# Annotated changes to a minibinder for YdaF

The starting design was a 64-residue minibinder that laid two helices and a tail against YdaF, a putative ribosomal N-acetyltransferase from Bacillota. All structures and binding effects described here were computed, and none was measured.

Target sequence: MLNHIGTQTIITQRLILRKFEIADTQSVFETWMSDPEVQNNYGENACETISETQQILEKWISSYDSNEFYRWSIILKETNRNIGQIAFYLMDSKNQRADVEYCIGQSFWGNGYASEALKALIEYAFRNVGINRVQAFHRSKNILSGKVLQKSGMKYEGTLRQYLIHKDEFDDCIMYAIIRDDWL

Starting design: MTRAERYRELERLLQELYEEFLDEEEEDYDVDDSTPEEEKAFYDRAWELFSEYIDETFDFDDVD

Computed backbone of the complex, before any changes:
């Protein structure tokens, strides 16, 4: 049985992963939620106004009352500003499995922040929640996303043919996963 | 050039290379005469081969 403890603060070498706060709204809007390059790859429309970002954050913040809600603001220690997000967006408690997603604002790409955050969430899943399997996928055309997953310790499992629709075309995705025995 | 700009340029190059790689592999592959299992094996192998190729060709130490 999983130990659902929700979104507890996680500290890494360069990052603080914590619950979103309303005070994050400006940096979230500026860094990634208003950026079409980031949001379209994530499958979302970019926010046109800071009010739209605030409304999204209010919904997420209200969800923290549940111990089964897992969504972190990624804070860069050096600046104390939000640079992205990471979450377990789908949990299967019966089968002890979690699906992870993340994004990092464009100006912060290329610094190893995504893999640093993902490694921390994998540890949290196995050690603190009791999850057995963490999985993620990327569109096959997003090659570097696969390298991030590999760098975090996940293993290739297969091509998911025509798994999602992107810009009115079906795209293949690549599935990666790590199980607790691989991590230990 | 910033690290973020290098990342985007590398991603675009890799995407183009993957598309060209798949086009070449598919040239001799008869999808219409394949079972779903054979088709899956083909694309799984294509991804594995491409991934090995780029690992040998590019440096990913600073990726993400």
């Amino acid at each position: 049985m999983l130990n659902h403890i929700g979104t507890q603060t996680i500290i890494t070498q360069r990052l603080i992963l914590r619950k979103f706060e309303i005070a994050d709204t400006q940096s979230v809007f500026e860094t990634w939620m208003s950026d079409p390059e980031v949001q379209n790859n994530y499958g979302e429309n970019a926010c046109e106004t800071i009010s739209e970002t605030q409304q999204i954050l209010e919904k997420w913040i209200s969800s923290y009352d549940s111990n089964e809600f897992y969504r972190w603001s990624i804070i860069l220690k050096e600046t104390n500003r939000n640079i992205g997000q990471i979450a377990f967006y789908l949990m299967d408690s019966k089968n002890q499995r979690a699906d992870v997603e993340y994004c990092i604002g464009q100006s912060f790409w290329g610094n190893g922040y995504a893999s640093e955050a993902l490694k921390a969430l994998i540890e949290y899943a196995f050690r603190n929640v009791g999850i057995n399997r963490v999985q993620a996928f990327h569109r096959s055309k997003n090659i570097l996303s696969g390298k991030v997953l590999q760098k975090s310790g996940m293993k290739y499992e297969g091509t998911l043919r025509q798994y999602l629709i992107h810009k009115d075309e079906f795209d293949d995705c690549i599935m990666y996963a790590i199980i607790r025995d691989d991590w230990l | 050039m910033t690290r973020a700009e290098r990342y985007r340029e590398l991603e675009r190059l890799l995407q183009e290379l993957y598309e060209e790689f798949l086009d070449e592999e598919e040239e001799d592959y008869d999808v219409d005469d394949s079972t779903p299992e054979e088709e899956k094996a083909f694309y799984d192998r294509a991804w594995e081969l491409f991934s090995e190729y780029i690992d040998e060709t590019f440096d990913f130490d600073d990726v993400d």

The binder's first helix ran past the target's Trp109, Ile143 and Leu144. Its second helix reached target Lys147, Tyr156 and Arg161, while its tail lay near target Gly112 and Lys151.

## Serine 51 to alanine

Binder Ser51 hydrogen-bonded to target Lys147. With alanine there, computed binding held steady, and the starting design remained the current lead. Alanine only grazed the lysine, suggesting that the serine's bond contributed little.

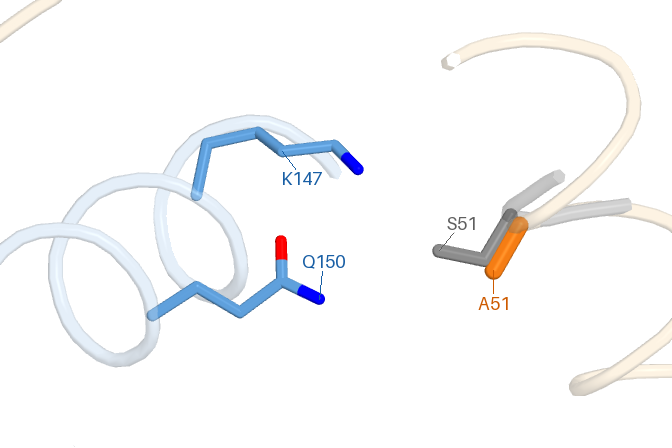
Serine 51 to alanine near target Lys147 and Gln150, with the old side chain gray, the new one orange and target residues blue. Here and below, any dashes link polar atoms that lie close in one sampled model; the discussion ignores those that don't recur across predictions.

## Tryptophan 47 to histidine

The binder's Trp47 rested against target His138, Ile143, Tyr156 and Ile174. Computed binding went up sharply with histidine, and this candidate became the current lead.

Histidine kept only the Tyr156 contact. Elsewhere, binder Tyr18 reached target Lys141 and binder Asp64 paired with target Lys151, while binder Glu11 lost its bonds to the target backbone. The smaller, more polar ring may have fitted more comfortably, but the contacts did not explain so large a gain.

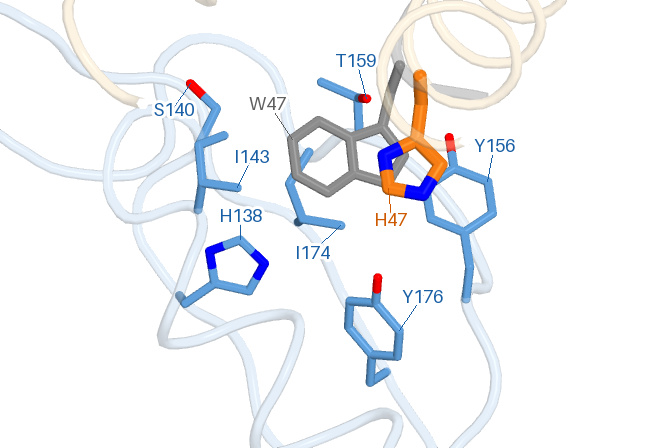
Tryptophan 47 to histidine among target residues including His138, Ile143, Tyr156 and Ile174.

## Glutamine 15 to glutamate

Binder Gln15 lay against target Lys141. The glutamate candidate ranked about the same and was set aside. It touched the same lysine without forming a salt bridge, so opposite charges alone apparently offered little.

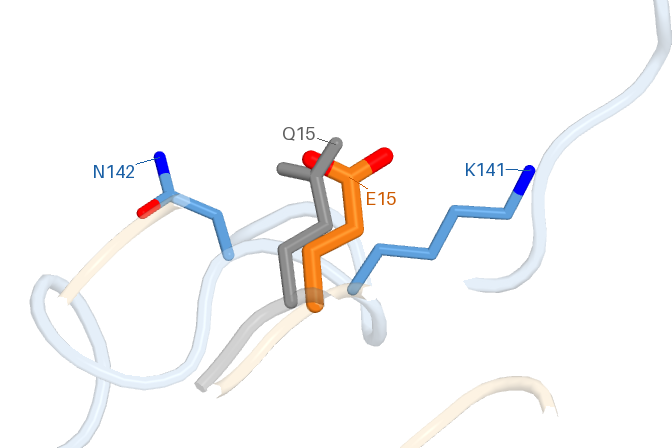
Glutamine 15 to glutamate beside target Lys141 and Asn142.

## Tyrosine 7 to aspartate and aspartate 55 to alanine

Binder Tyr7 covered target Trp109, Gly110 and Leu144, and binder Asp55 formed a salt bridge with target Lys147. Changing both made the modelled interaction much weaker, and the binder could no longer be placed reliably. Losing an aromatic cover, a charge pair or both could have been responsible.

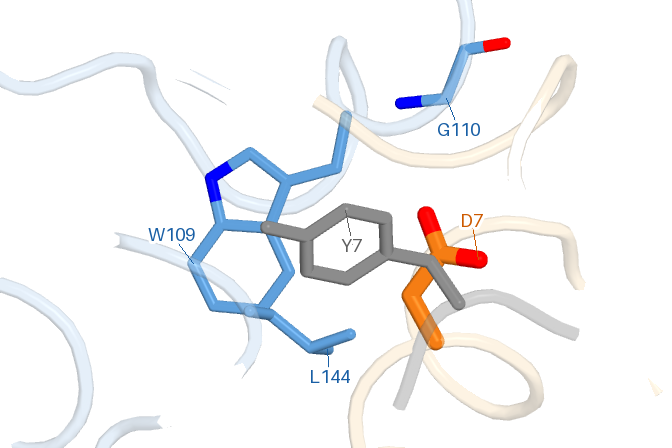
Tyrosine 7 to aspartate with target Trp109, Gly110 and Leu144.

## Glutamate 11 to glutamine

In the current lead, binder Glu11 touched only target Leu144. Glutamine ranked better and was carried forward.

It hydrogen-bonded to the backbone of target Lys141, Ile143 and Leu144, and nestled against Asn142 and Leu144. An amide can both donate and accept hydrogen bonds, whereas a charged carboxylate only accepts, which probably made glutamine the better partner for this backbone.

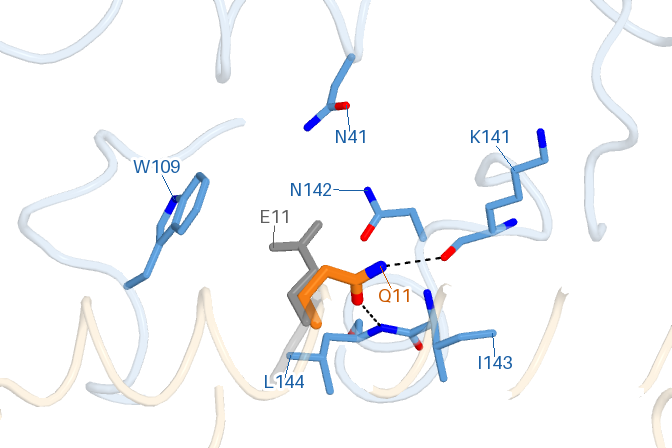
Glutamate 11 to glutamine beside target Lys141, Asn142, Ile143 and Leu144.

## Aspartate 64 to asparagine

The binder's last residue, Asp64, hydrogen-bonded to the target's Gly110–Gly112 loop and Ser115, touched Val148 and paired with Lys151. Asparagine left computed binding essentially unchanged and was not kept. It merely brushed this region, so the aspartate's polar network was probably dispensable.

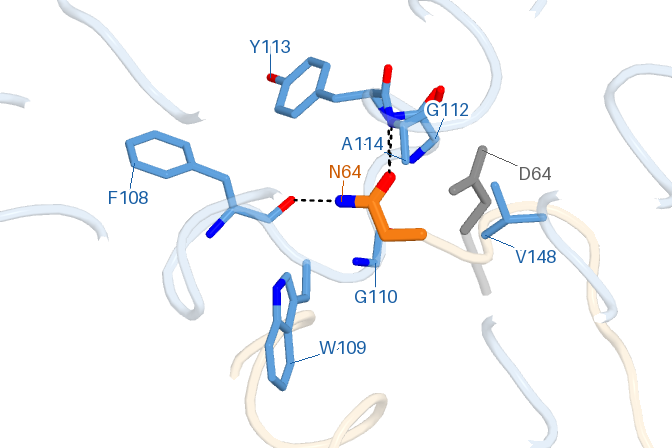
Aspartate 64 to asparagine near target Gly110, Gly112, Tyr113 and Val148.

## Glutamate 19 to lysine

Binder Glu19 made a salt bridge with target Lys141. Reversing its charge weakened the modelled interaction, so the current lead stood. Lysine found no lasting partner, and binder Gln11 and Asp64 also lost contacts. An acid likely suited this position because it faced a positive charge.

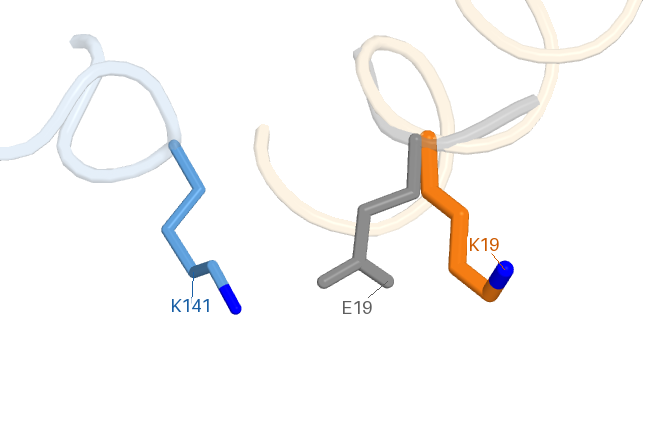
Glutamate 19 to lysine opposite target Lys141.

## Leucine 10 to arginine and tyrosine 18 to phenylalanine

Binder Leu10 leaned on target Leu144, and binder Tyr18 on target Ser140, Lys141 and Ile143. This candidate ranked far worse and was dropped.

Phenylalanine preserved the tyrosine's contacts, while arginine hardly reached Leu144. A charge beside that nonpolar side chain was the likelier problem, although neither change was tested alone.

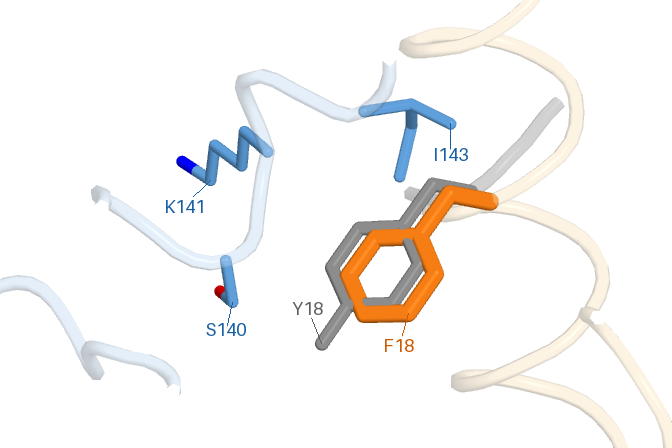
Tyrosine 18 to phenylalanine against target Ser140, Lys141 and Ile143.

## Arginine 8 to lysine and aspartate 64 to leucine

Binder Arg8 hydrogen-bonded to target Gln106 and touched Trp109, while binder Asp64 held its bonds to the target's glycine loop, Ser115 and Lys151. Computed binding went up, and both changes entered the current lead.

Lys8 kept the arginine's partners and added a salt bridge with target Glu37. Leu64 left the loop to lie against target Lys147, its backbone bonding to Lys151. Either the new charge pair or leucine's contact with the lysine's hydrocarbon stem might have helped.

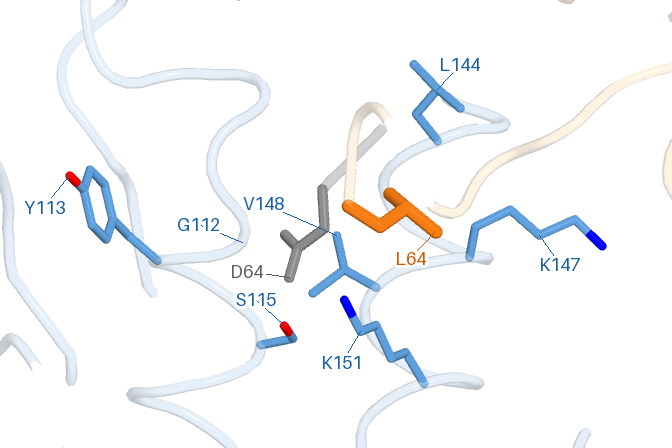
Aspartate 64 to leucine near target Leu144, Lys147, Val148 and Lys151.

## Glutamate 26 to lysine and serine 51 to asparagine

Binder Glu26 had no persistent target contact, and binder Ser51 by now only skimmed target Lys147 and Gln150. The modelled interaction got stronger, making this candidate the current lead.

Asn51 hydrogen-bonded to both residues, while Lys26 stayed clear of the target. The longer reach of the amide was a plausible cause, though an effect of the charge reversal could not be excluded.

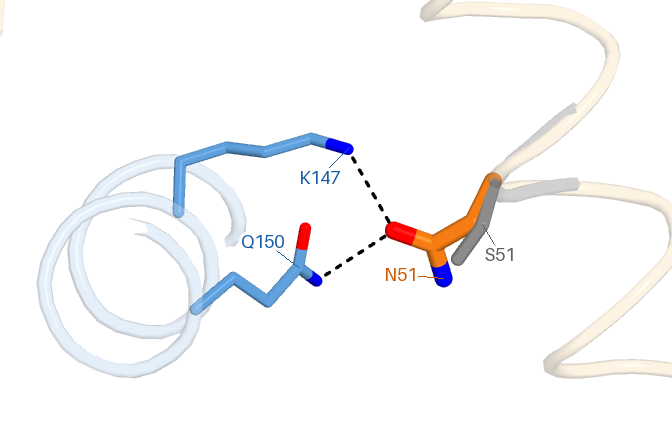
Serine 51 to asparagine beside target Lys147 and Gln150.

## Glutamate 39 to lysine and phenylalanine 50 to tyrosine

Binder Glu39 paired with target Arg161, and binder Phe50 sat against target Ile143. Computed binding went down steeply, and neither change was kept.

Tyrosine retained the Ile143 contact, but lysine put a positive charge beside the arginine. Repulsion in place of a salt bridge probably hurt, though the added hydroxyl may also have mattered.

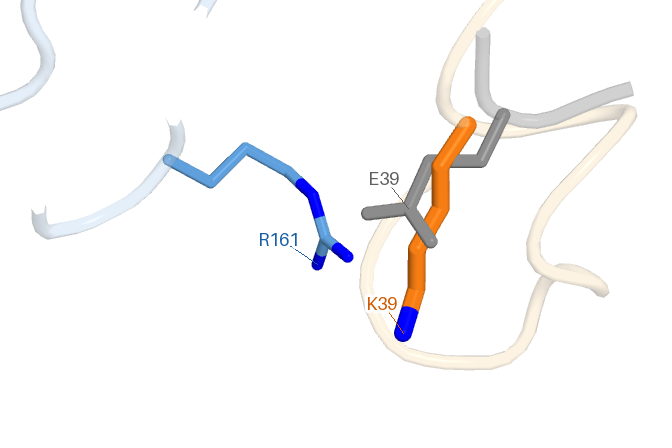
Glutamate 39 to lysine next to target Arg161.

## Phenylalanine 60 to proline and valine 63 to leucine

In the binder's tail, Phe60 lay across target Leu144 and Lys147, while Val63 grazed target Gly110 and Asn111. The candidate ranked worse and was discarded.

Proline made no stable contact, Leu63 touched the target only lightly, and binder Leu64 lost its hold on target Lys147 and Lys151. Removing the ring or stiffening the backbone may have loosened the tail.

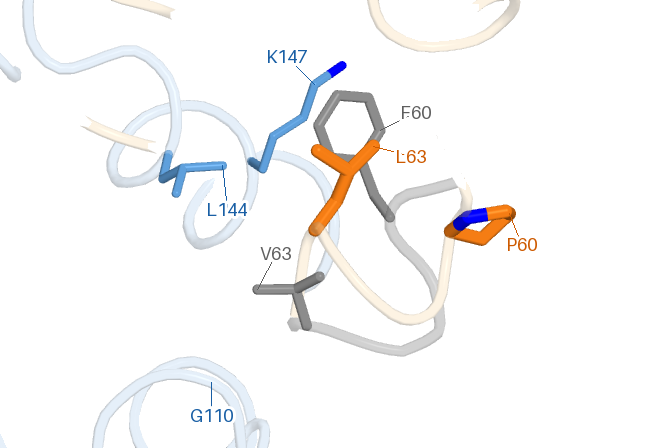
Phenylalanine 60 to proline and valine 63 to leucine near target Gly110, Leu144 and Lys147.

## Glutamine 11 to glutamate and aspartate 55 to glutamate

Binder Gln11 bonded to the backbone of target Lys141, Ile143 and Leu144, and binder Asp55 paired with target Lys147. With glutamate at both positions, the modelled interaction got weaker, so the current lead stayed.

Glu55 maintained the salt bridge. Glu11 kept the bonds to Ile143 and Leu144 but lost the one to Lys141, consistent with a need for a donor there and with the earlier single change.

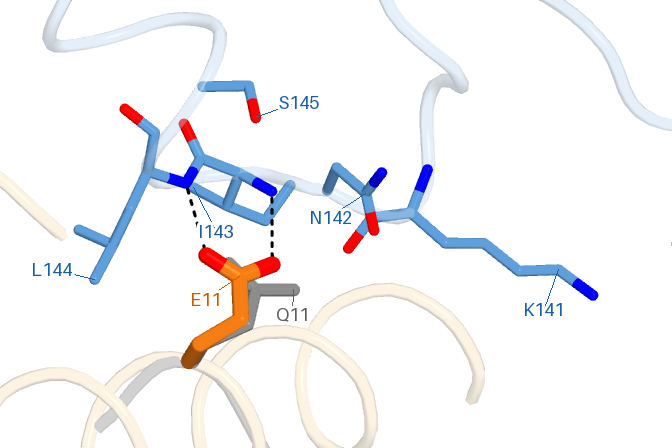
Glutamine 11 to glutamate beside target Lys141, Asn142, Ile143 and Leu144.

## Leucine 14 to methionine

Binder Leu14 touched target Ile143 and Leu144. Methionine made no clear difference to computed binding and was not adopted. It contacted only Ile143, and binder Ala4 gained a backbone bond to target Trp109. The position seemed to tolerate another nonpolar shape.

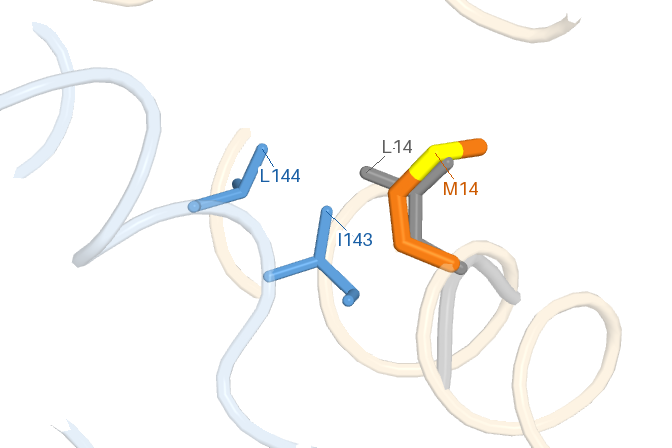
Leucine 14 to methionine by target Ile143 and Leu144.

## Isoleucine 54 to aspartate and aspartate 55 to threonine

Binder Ile54 pressed against target Lys147, while binder Asp55 paired with its charge. The candidate ranked much worse and was dropped.

Asp54 took over the salt bridge, Thr55 had no consistent partner, and binder Glu19 lost its bridge to target Lys141. Relocating the acid apparently could not replace the original combination of a nonpolar neighbor and a charge partner.

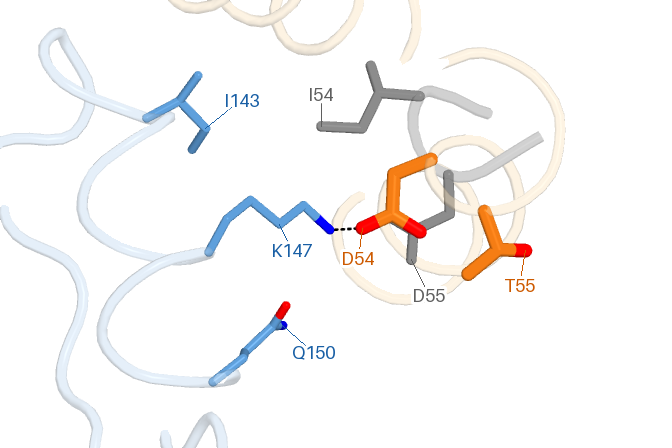
Isoleucine 54 to aspartate and aspartate 55 to threonine near target Ile143, Lys147 and Gln150.

## Leucine 10 to valine

Binder Leu10 rested on target Leu144. Computed binding stayed level with valine, and leucine was retained. Valine still reached Leu144, while the tail rearranged some contacts, suggesting that a smaller nonpolar residue sufficed.

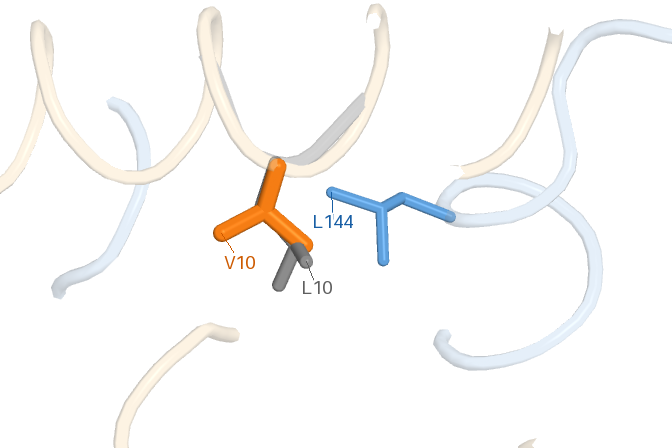
Leucine 10 to valine against target Leu144.

## The final design

The best design was the candidate that added Lys26 and Asn51 to the earlier His47, Gln11, Lys8 and Leu64. It ranked far better than the start, with a confidently predicted interface.

Final sequence: MTRAERYKELQRLLQELYEEFLDEEKEDYDVDDSTPEEEKAFYDRAHELFNEYIDETFDFDDVL

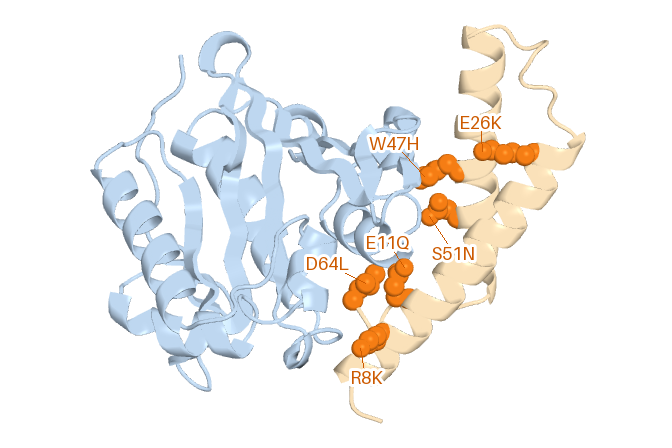
The final complex, with the target pale blue, the binder pale orange and the changed side chains as orange spheres.

## What the predictions favored

The predictions favored nonpolar cover for the target's Ile143 and Leu144, supplied by binder Tyr7, Leu10, Leu14, Tyr18, Phe50 and Phe60, with some freedom of shape at positions 10 and 14. The clearest single changes were glutamine at 11, facing the target backbone, and histidine in place of tryptophan at 47, which in the final design touched target Tyr156 and hydrogen-bonded to Tyr176.

Acids at binder positions 19, 39 and 55 matched target Lys141, Arg161 and Lys147, with nonpolar Ile54 alongside Lys147. Lys8 near target Glu37, Asn51 near target Gln150 and Leu64 in the tail were also favored, though only within paired changes.

The predictions argued against lysine at 19 and glutamate at 11. On the less direct evidence of paired changes, they also discouraged lysine at 39, charges at 7, 10 or 54, losing the acid at 55, and proline at 60.